The starting design is a nanobody (VHH) paired with the tRNA threonylcarbamoyladenosine biosynthesis protein TsaE from Abyssicoccus albus, and it has no reliably modelled position on that target. All structures and binding outcomes here are predicted by computation, and none has been measured.

Target sequence: MILSRICTIDEVDQVIKDFLPYIKEGTLIQLTGDLGSGKTYFVQRLAKFLNINGPIKSPTFTIVKSYPFKLNDFQGVLHHMDAYRLEDSDDFALFEDVFNNENGISIVEWPIFVKDEIDQSSLSTIHVKINYTDDMDERQYIIE

Starting design: EVQLVESGGGLVQAGGSLRLSCVASGITDLDGLMAWYRQPPGNERDWVATIDRDYIAYADSVKGRFTVSRDNAKNTLYLQMNSLEPEDTATYYCWDKSNKIWGQGTLVTVSS

In silico complex, binder last:
């Protein structure tokens, strides 16, 4: 358990600041949450902390989008994968870079569809869960 | 050489139940990820449920009403559909990740 916190949208940056020290080269983040829970917003905010410029959009239809980054001495590629439409792809080998990104960070939304690939990966895994609460303005973040 | 064949679709009134079957034939490893999808008339194919060994997940629209299960001895994936609504009307497909194959589909029509 790294953290468990209920926060508003304005407080997500603090969650990321507290989470950043656990992200190293070769980290794969499994990102789970229901539709509309804020998964892409979390990635957008994390990307800003990695000094990634430009719009971050859900890669649901492209499955993977990749962003070079540099944060002090830590530089590499952020691979953002959304595995929700993985069944539309004819060649899963095209996504191997997500699971062997030893010098960067990988983020996988809907990780259940690629659980075998994650389990076979040598990357260090972290699981970020974003849950609804009873308050529409809040989300629960569980990072483990 | 692996084939998936869905069955159990049909016409049912709202509030009713159906059990869909997806039988795998040929040499297959049913220990991996399999899923149910549905395609409503005139719409894109949507994810319904996934089973991968001990892990099961459902789309929000079907949670509490649908149950996926697997009988490895019969090479069969099941979808138990309860409390059916007209919005559940679709052709239902099973998908096997390991072999990258689809079944041919079974039509479910839910009348009001």
């Amino acid at each position: 358990m790294i953290l468990s916190r209920i926060c508003t949208i304005d407080e997500v940056d603090q969650v990321i600041k507290d989470f950043l020290p656990y992200i190293k080269e070769g980290t794969l983040i499994q990102l789970t949450g229901d539709l509309g829970s804020g998964k892409t917003y979390f990635v957008q905010r994390l990307a800003k902390f990695l000094n990634i410029n430009g719009p971050i959009k859900s890669p649901t239809f492209t499955i993977v989008k990749s962003y070079p980054f540099k944060l002090n001495d830590f530089q590499g590629v952020l691979h953002h994968m959304d595995a929700y439409r993985l069944e539309d792809s004819d060649d899963f080998a095209l996504f191997e870079d997500v699971f062997n990104n030893e010098n960067g960070i990988s983020i996988v939304e809907w990780p259940i569809f690629v659980k075998d690939e994650i389990d076979q990966s040598s990357l260090s895994t972290i699981h970020v869960k974003i849950n609804y609460t009873d308050d529409m303005d809040e989300r629960q973040y569980i990072i483990e | 050489e692996v084939q998936l064949v869905e069955s159990g679709g049909g016409l049912v009134q709202a509030g009713g139940s159906l059990r869909l079957s997806c039988v795998a034939s040929g040499i297959t490893d049913l220990d991996g990820l399999m899923a149910w999808y549905r395609q409503p008339p005139g719409n894109e194919r949507d994810w319904v449920a996934t089973i991968d060994r001990d892990y099961i997940a459902y789309a929000d629209s079907v949670k509490g009403r649908f149950t996926v299960s697997r009988d490895n001895a019969k090479n069969t994936l099941y979808l138990q559909m309860n409390s059916l609504e007209p919005e559940d009307t679709a052709t239902y497909y099973c998908w096997d990740k390991s072999n990258k194959i689809w079944g041919q589909g079974t039509l479910v029509t839910v009348s009001s």

Residues are numbered sequentially along each chain, not by an antibody scheme. Substitutions are always in the binder. Each variant is made from and compared with the template, the best design so far.

How is binding affected by p.Lys100Tyr, which replaces a CDR3 lysine that has no established contacts?

Prediction: Negatively. Trading a flexible positive side chain for an aromatic ring leaves the binder without a dependable pose, so contacts cannot explain the decline.

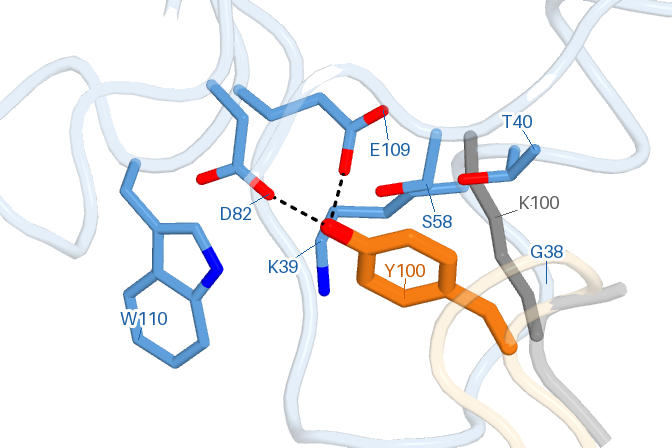
The p.Lys100Tyr site, with the old binder overlaid on the new pose, shows the old side chain in gray, the new in orange and target residues including Lys39, Glu109 and Trp110 in blue. In every panel, a dashed line is a polar contact in that particular model; the text counts only contacts that most of the models share.

Suppose p.Tyr55Ala removes a CDR2 ring whose partners are likewise unknown. What happens to binding?

Prediction: Binding decreases. Alanine offers little surface for packing, but with neither design reliably placed, no particular lost contact can be blamed.

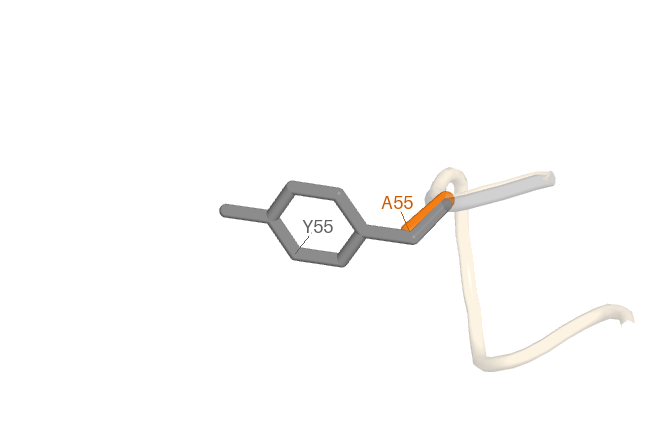
The p.Tyr55Ala site has no target residue close enough to be drawn.

How does p.Tyr55Gln/p.Trp95Tyr, changing two aromatic residues without known contacts in CDR2 and CDR3, alter the interaction?

Prediction: The interaction is diminished. The pose remains uncertain, and the effects of the polar amide and the smaller ring cannot be separated.

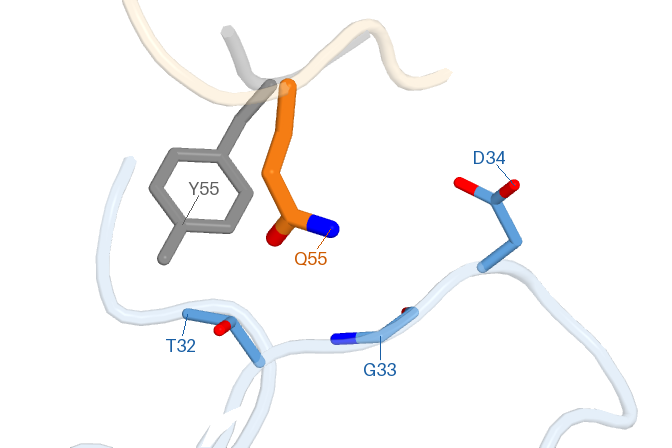
The p.Tyr55Gln site appears with target Thr32, Gly33 and Asp34.

Where does p.Leu33Ile, at a CDR1 residue with no defined partner, rank against the template?

Prediction: Below it. Isoleucine keeps the hydrophobic character and moves the branch nearer the backbone. No trustworthy interface emerges to explain the result, and the starting design remains the template.

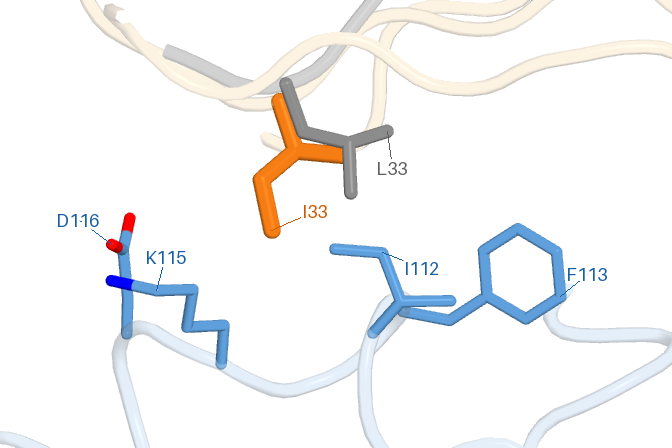
The p.Leu33Ile site appears with target Ile112, Phe113, Lys115 and Asp116.

How is binding affected by p.Leu33Thr/p.Thr50Val, at CDR1 and CDR2 positions that have no settled contacts?

Prediction: Positively. The binder now takes a definite pose, with Val50 against target Ile112 and Phe113, and Thr33 just brushing target Asp116. Valine resembles threonine with a methyl in place of the hydroxyl, which plausibly suits this hydrophobic helical patch. Neither substitution is tested alone, so the gain belongs to the pair. Both enter the template.

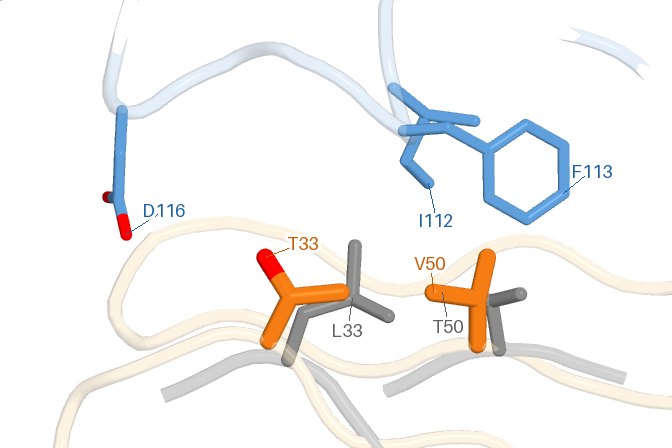
The p.Leu33Thr/p.Thr50Val sites appear with target Ile112, Phe113 and Asp116.

Binder Thr33 grazes target Asp116, while binder Tyr55 lies against target Ile112 and Lys115. What happens to binding with p.Thr33Asp/p.Tyr55Phe?

Prediction: Binding decreases sharply, and the pose is no longer reliable. A new carboxylate near target Asp116 may be repelled, although the loss of the tyrosine hydroxyl could also contribute.

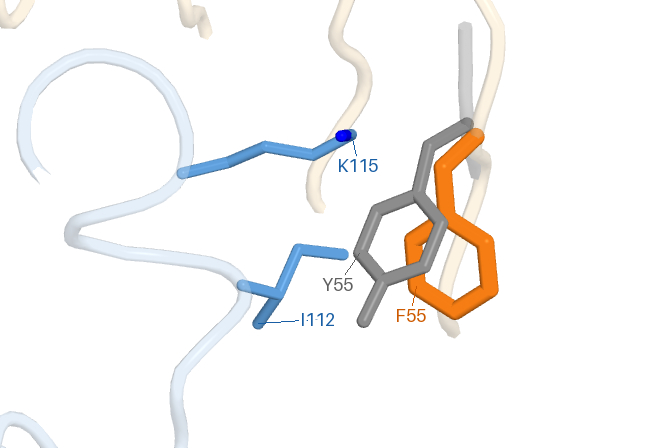
The p.Tyr55Phe site is overlaid on the template's pose beside target Ile112 and Lys115.

How does p.Thr33Glu alone, at that same light contact with target Asp116, alter the interaction?

Prediction: The interaction is greatly diminished, again with no secure placement. This single change supports the inference that an acid at binder position 33 is poorly suited to its acidic neighbor.

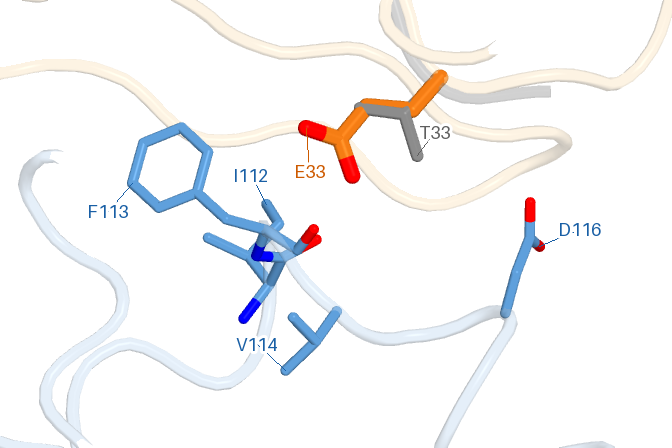
The p.Thr33Glu site is overlaid on the template's pose beside target Ile112, Phe113, Val114 and Asp116.

In CDR3, Lys97 packs against target Phe92, hydrogen-bonds to the backbone of target Phe113 and forms a salt bridge with target Glu117. Where does p.Lys97Leu rank?

Prediction: Far below the template, with the pose unresolved. Leucine can imitate lysine's hydrocarbon stem, but its side chain can supply neither the hydrogen bond nor the salt bridge. The charged tip probably helps anchor the binder.

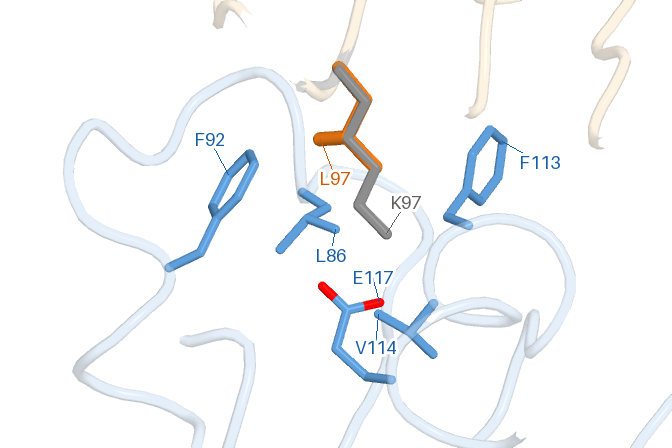
The p.Lys97Leu site is overlaid on the template's pose beside target Leu86, Phe92, Phe113 and Glu117.

How is binding affected by p.Thr33Tyr, which puts a neutral ring where threonine skims target Asp116?

Prediction: Very negatively. The binder loses its defined position, so charge cannot be the only concern here. All three replacements for threonine are larger, suggesting that space is also limited.

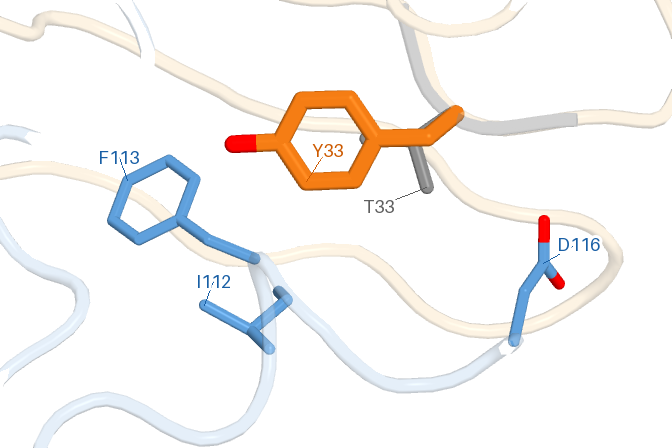
The p.Thr33Tyr site is overlaid on the template's pose beside target Ile112, Phe113 and Asp116.

Arg53 in CDR2 makes only marginal contact with target Asp116. What happens to binding with p.Arg53Ile?

Prediction: Binding decreases. Ile53 finds no consistent partner, although binder Tyr55 gains a hydrogen bond to the backbone of target Ile112. Arginine's positive charge may help near this acidic surface even without close contact.

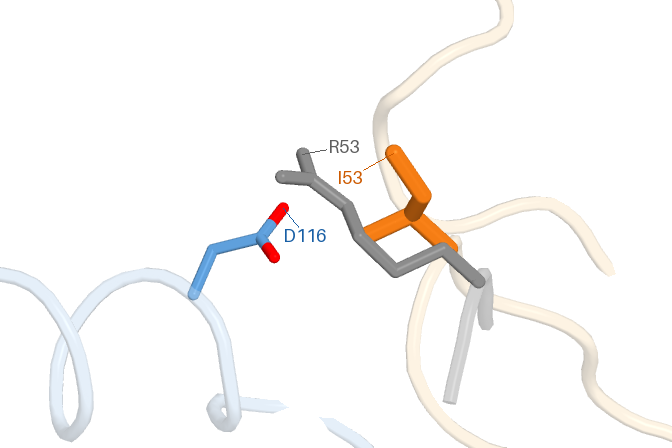
The p.Arg53Ile site appears with target Asp116.

Asp52 in CDR2 sits near the like-charged target Asp116, and binder Lys97 engages target Phe92, Phe113 and Glu117. How does p.Asp52Leu/p.Lys97Val alter the interaction?

Prediction: The interaction is greatly diminished, and no dependable pose remains. Losing the lysine's polar contacts may be enough to explain this, as with leucine at that position. The effect of Leu52 itself stays unknown.

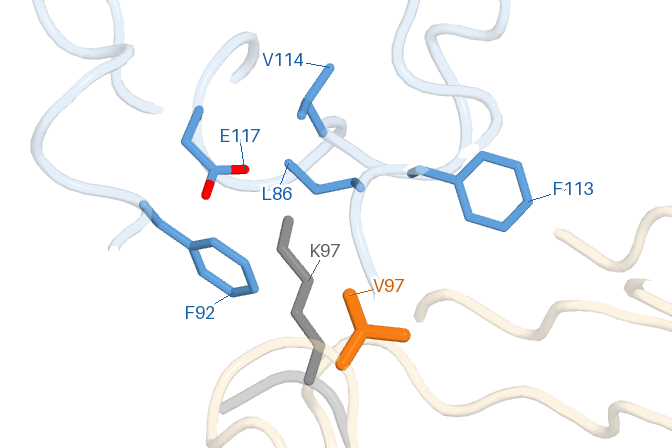
The p.Lys97Val site is overlaid on the template's pose beside target Leu86, Phe92, Phe113 and Glu117.

Binder Val50 rests on target Ile112 and Phe113. Where does p.Val50Asn rank against the template?

Prediction: Far below it, with the binder's placement now uncertain. A polar amide pressed against these hydrophobic side chains would probably give up water without finding replacement hydrogen bonds.

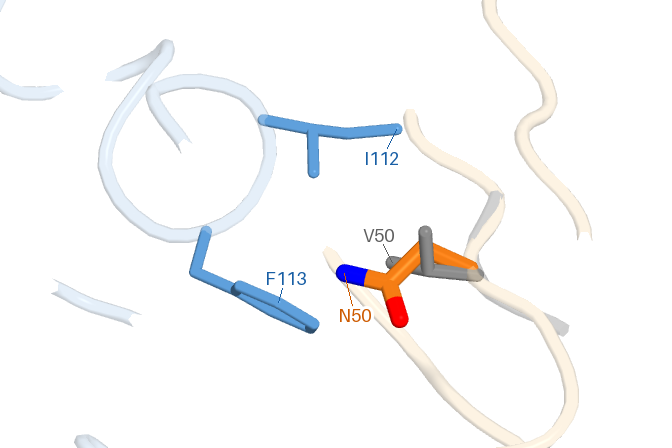
The p.Val50Asn site is overlaid on the template's pose beside target Ile112 and Phe113.

How is binding affected by p.Tyr55Glu, which replaces the CDR2 ring lying against target Ile112 and Lys115?

Prediction: Positively. Glu55 keeps the contact with target Ile112 and adds a salt bridge to target Lys115, a charge pairing that likely explains the gain. Nearby, binder Thr33 now packs against target Phe113 and binder Asp52 against target Lys115, although binder Arg53 also comes near that lysine's like charge. Glu55 joins the template.

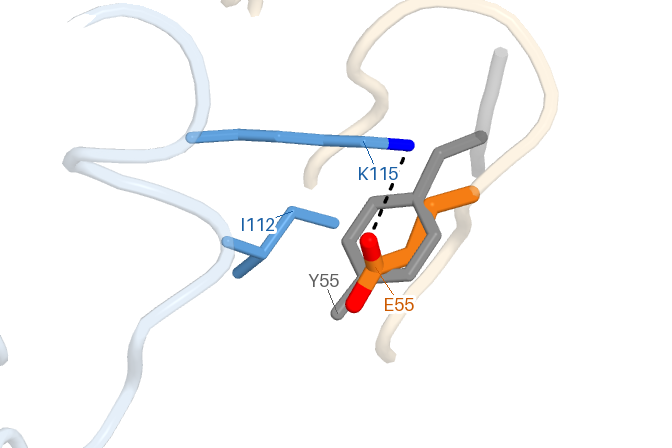
The p.Tyr55Glu site appears with target Ile112 and Lys115.

In CDR2, Val50 contacts target Ile112 and Phe113, whereas Ile51 has no regular partner on the target. What happens to binding with p.Val50Arg/p.Ile51Tyr?

Prediction: Binding decreases sharply, and the pose becomes unreliable. A long, charged arginine seems a poor match for the hydrophobic patch, consistent with the asparagine result. Tyr51 might also disturb the loop, so the cause is not isolated.

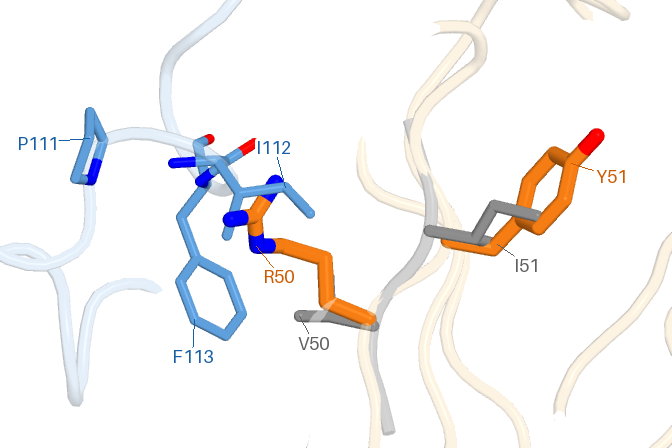
The p.Val50Arg/p.Ile51Tyr sites are overlaid on the template's pose beside target Pro111, Ile112 and Phe113.

Binder Asp52 touches target Lys115 and remains close to the negative charge of target Asp116. How does p.Asp52Tyr alter the interaction?

Prediction: The interaction is greatly enhanced. Tyr52 lies across target Lys115, Asp116 and Asp119 and hydrogen-bonds to Asp119, while binder Lys97 gains a salt bridge with target Asp116. Binder Arg53 leaves target Lys115, ending a like-charge encounter, and binder Thr33 stops packing against target Phe113. Relief of repulsion, together with a broad ring and its hydroxyl, probably accounts for the improvement. Tyr52 is carried forward.

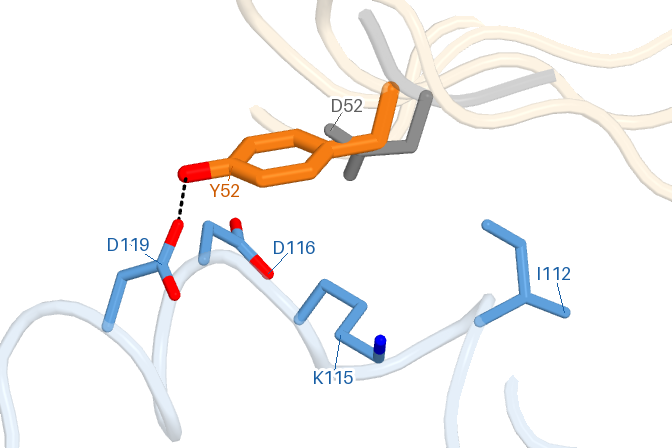
The p.Asp52Tyr site appears with target Ile112, Lys115, Asp116 and Asp119.

Ile56 in CDR2 scarcely reaches target Ile112. Where does p.Ile56Trp rank against the template?

Prediction: About level with it. Trp56 makes the same glancing contact, so its extra bulk apparently adds little useful packing. The template keeps isoleucine.

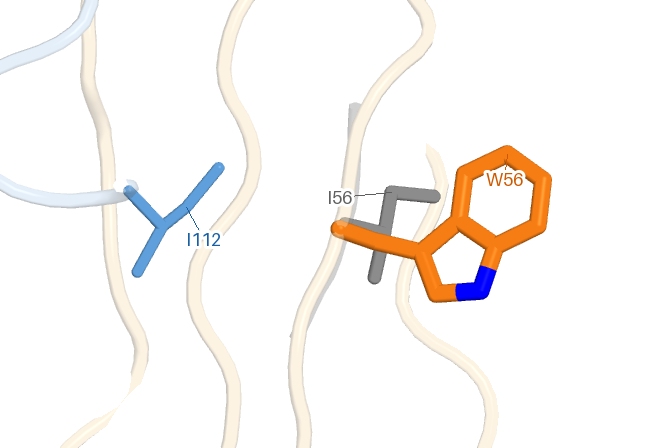
The p.Ile56Trp site appears with target Ile112.

The best design overall carries p.Leu33Thr/p.Thr50Val/p.Asp52Tyr/p.Tyr55Glu. It has a confidently modelled interface and is predicted to bind far better than the starting design.

Final design: EVQLVESGGGLVQAGGSLRLSCVASGITDLDGTMAWYRQPPGNERDWVAVIYRDEIAYADSVKGRFTVSRDNAKNTLYLQMNSLEPEDTATYYCWDKSNKIWGQGTLVTVSS

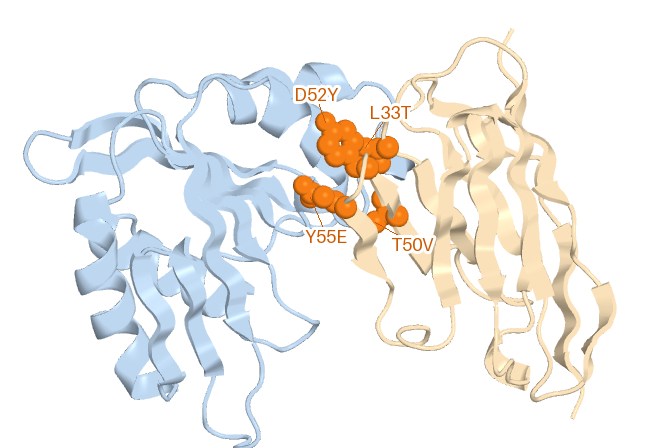
The whole final complex shows the target in pale blue and the binder in pale orange, with side chains that differ from the start as orange spheres.

The predictions favor a binder that covers the hydrophobic patch at target Ile112 and Phe113 and matches the charges around it. Position 50 suits a compact nonpolar residue such as valine, with binder Ala57 also meeting target Ile112. Position 55 suits glutamate, paired with target Lys115. Position 52 suits tyrosine, which hydrogen-bonds to target Asp119, while binder Arg53 forms a salt bridge with that same acid. Position 97 favors lysine, which packs against target Leu86 and Phe92, hydrogen-bonds to the backbone of target Phe113 and pairs with target Asp116 and Glu117.

The modelled interface also draws on the framework, where no substitutions are tested. Binder Trp47 packs against target Tyr84, Trp110 and Phe113. Binder Arg45 and Asp46 engage the target loop at Tyr84 and Arg85, binder Lys63 pairs with target Asp34, and binder Tyr37 and Trp102 meet target Glu87. In CDR3, Trp95 also contacts target Glu87, and Lys100 rests on target Phe92.

The predictions argue against acids facing target Asp116, a bulky ring in place of threonine at position 33, polar or charged side chains at position 50, and nonpolar replacements for binder Lys97 or Arg53. Extra size at position 56 brings no predicted benefit.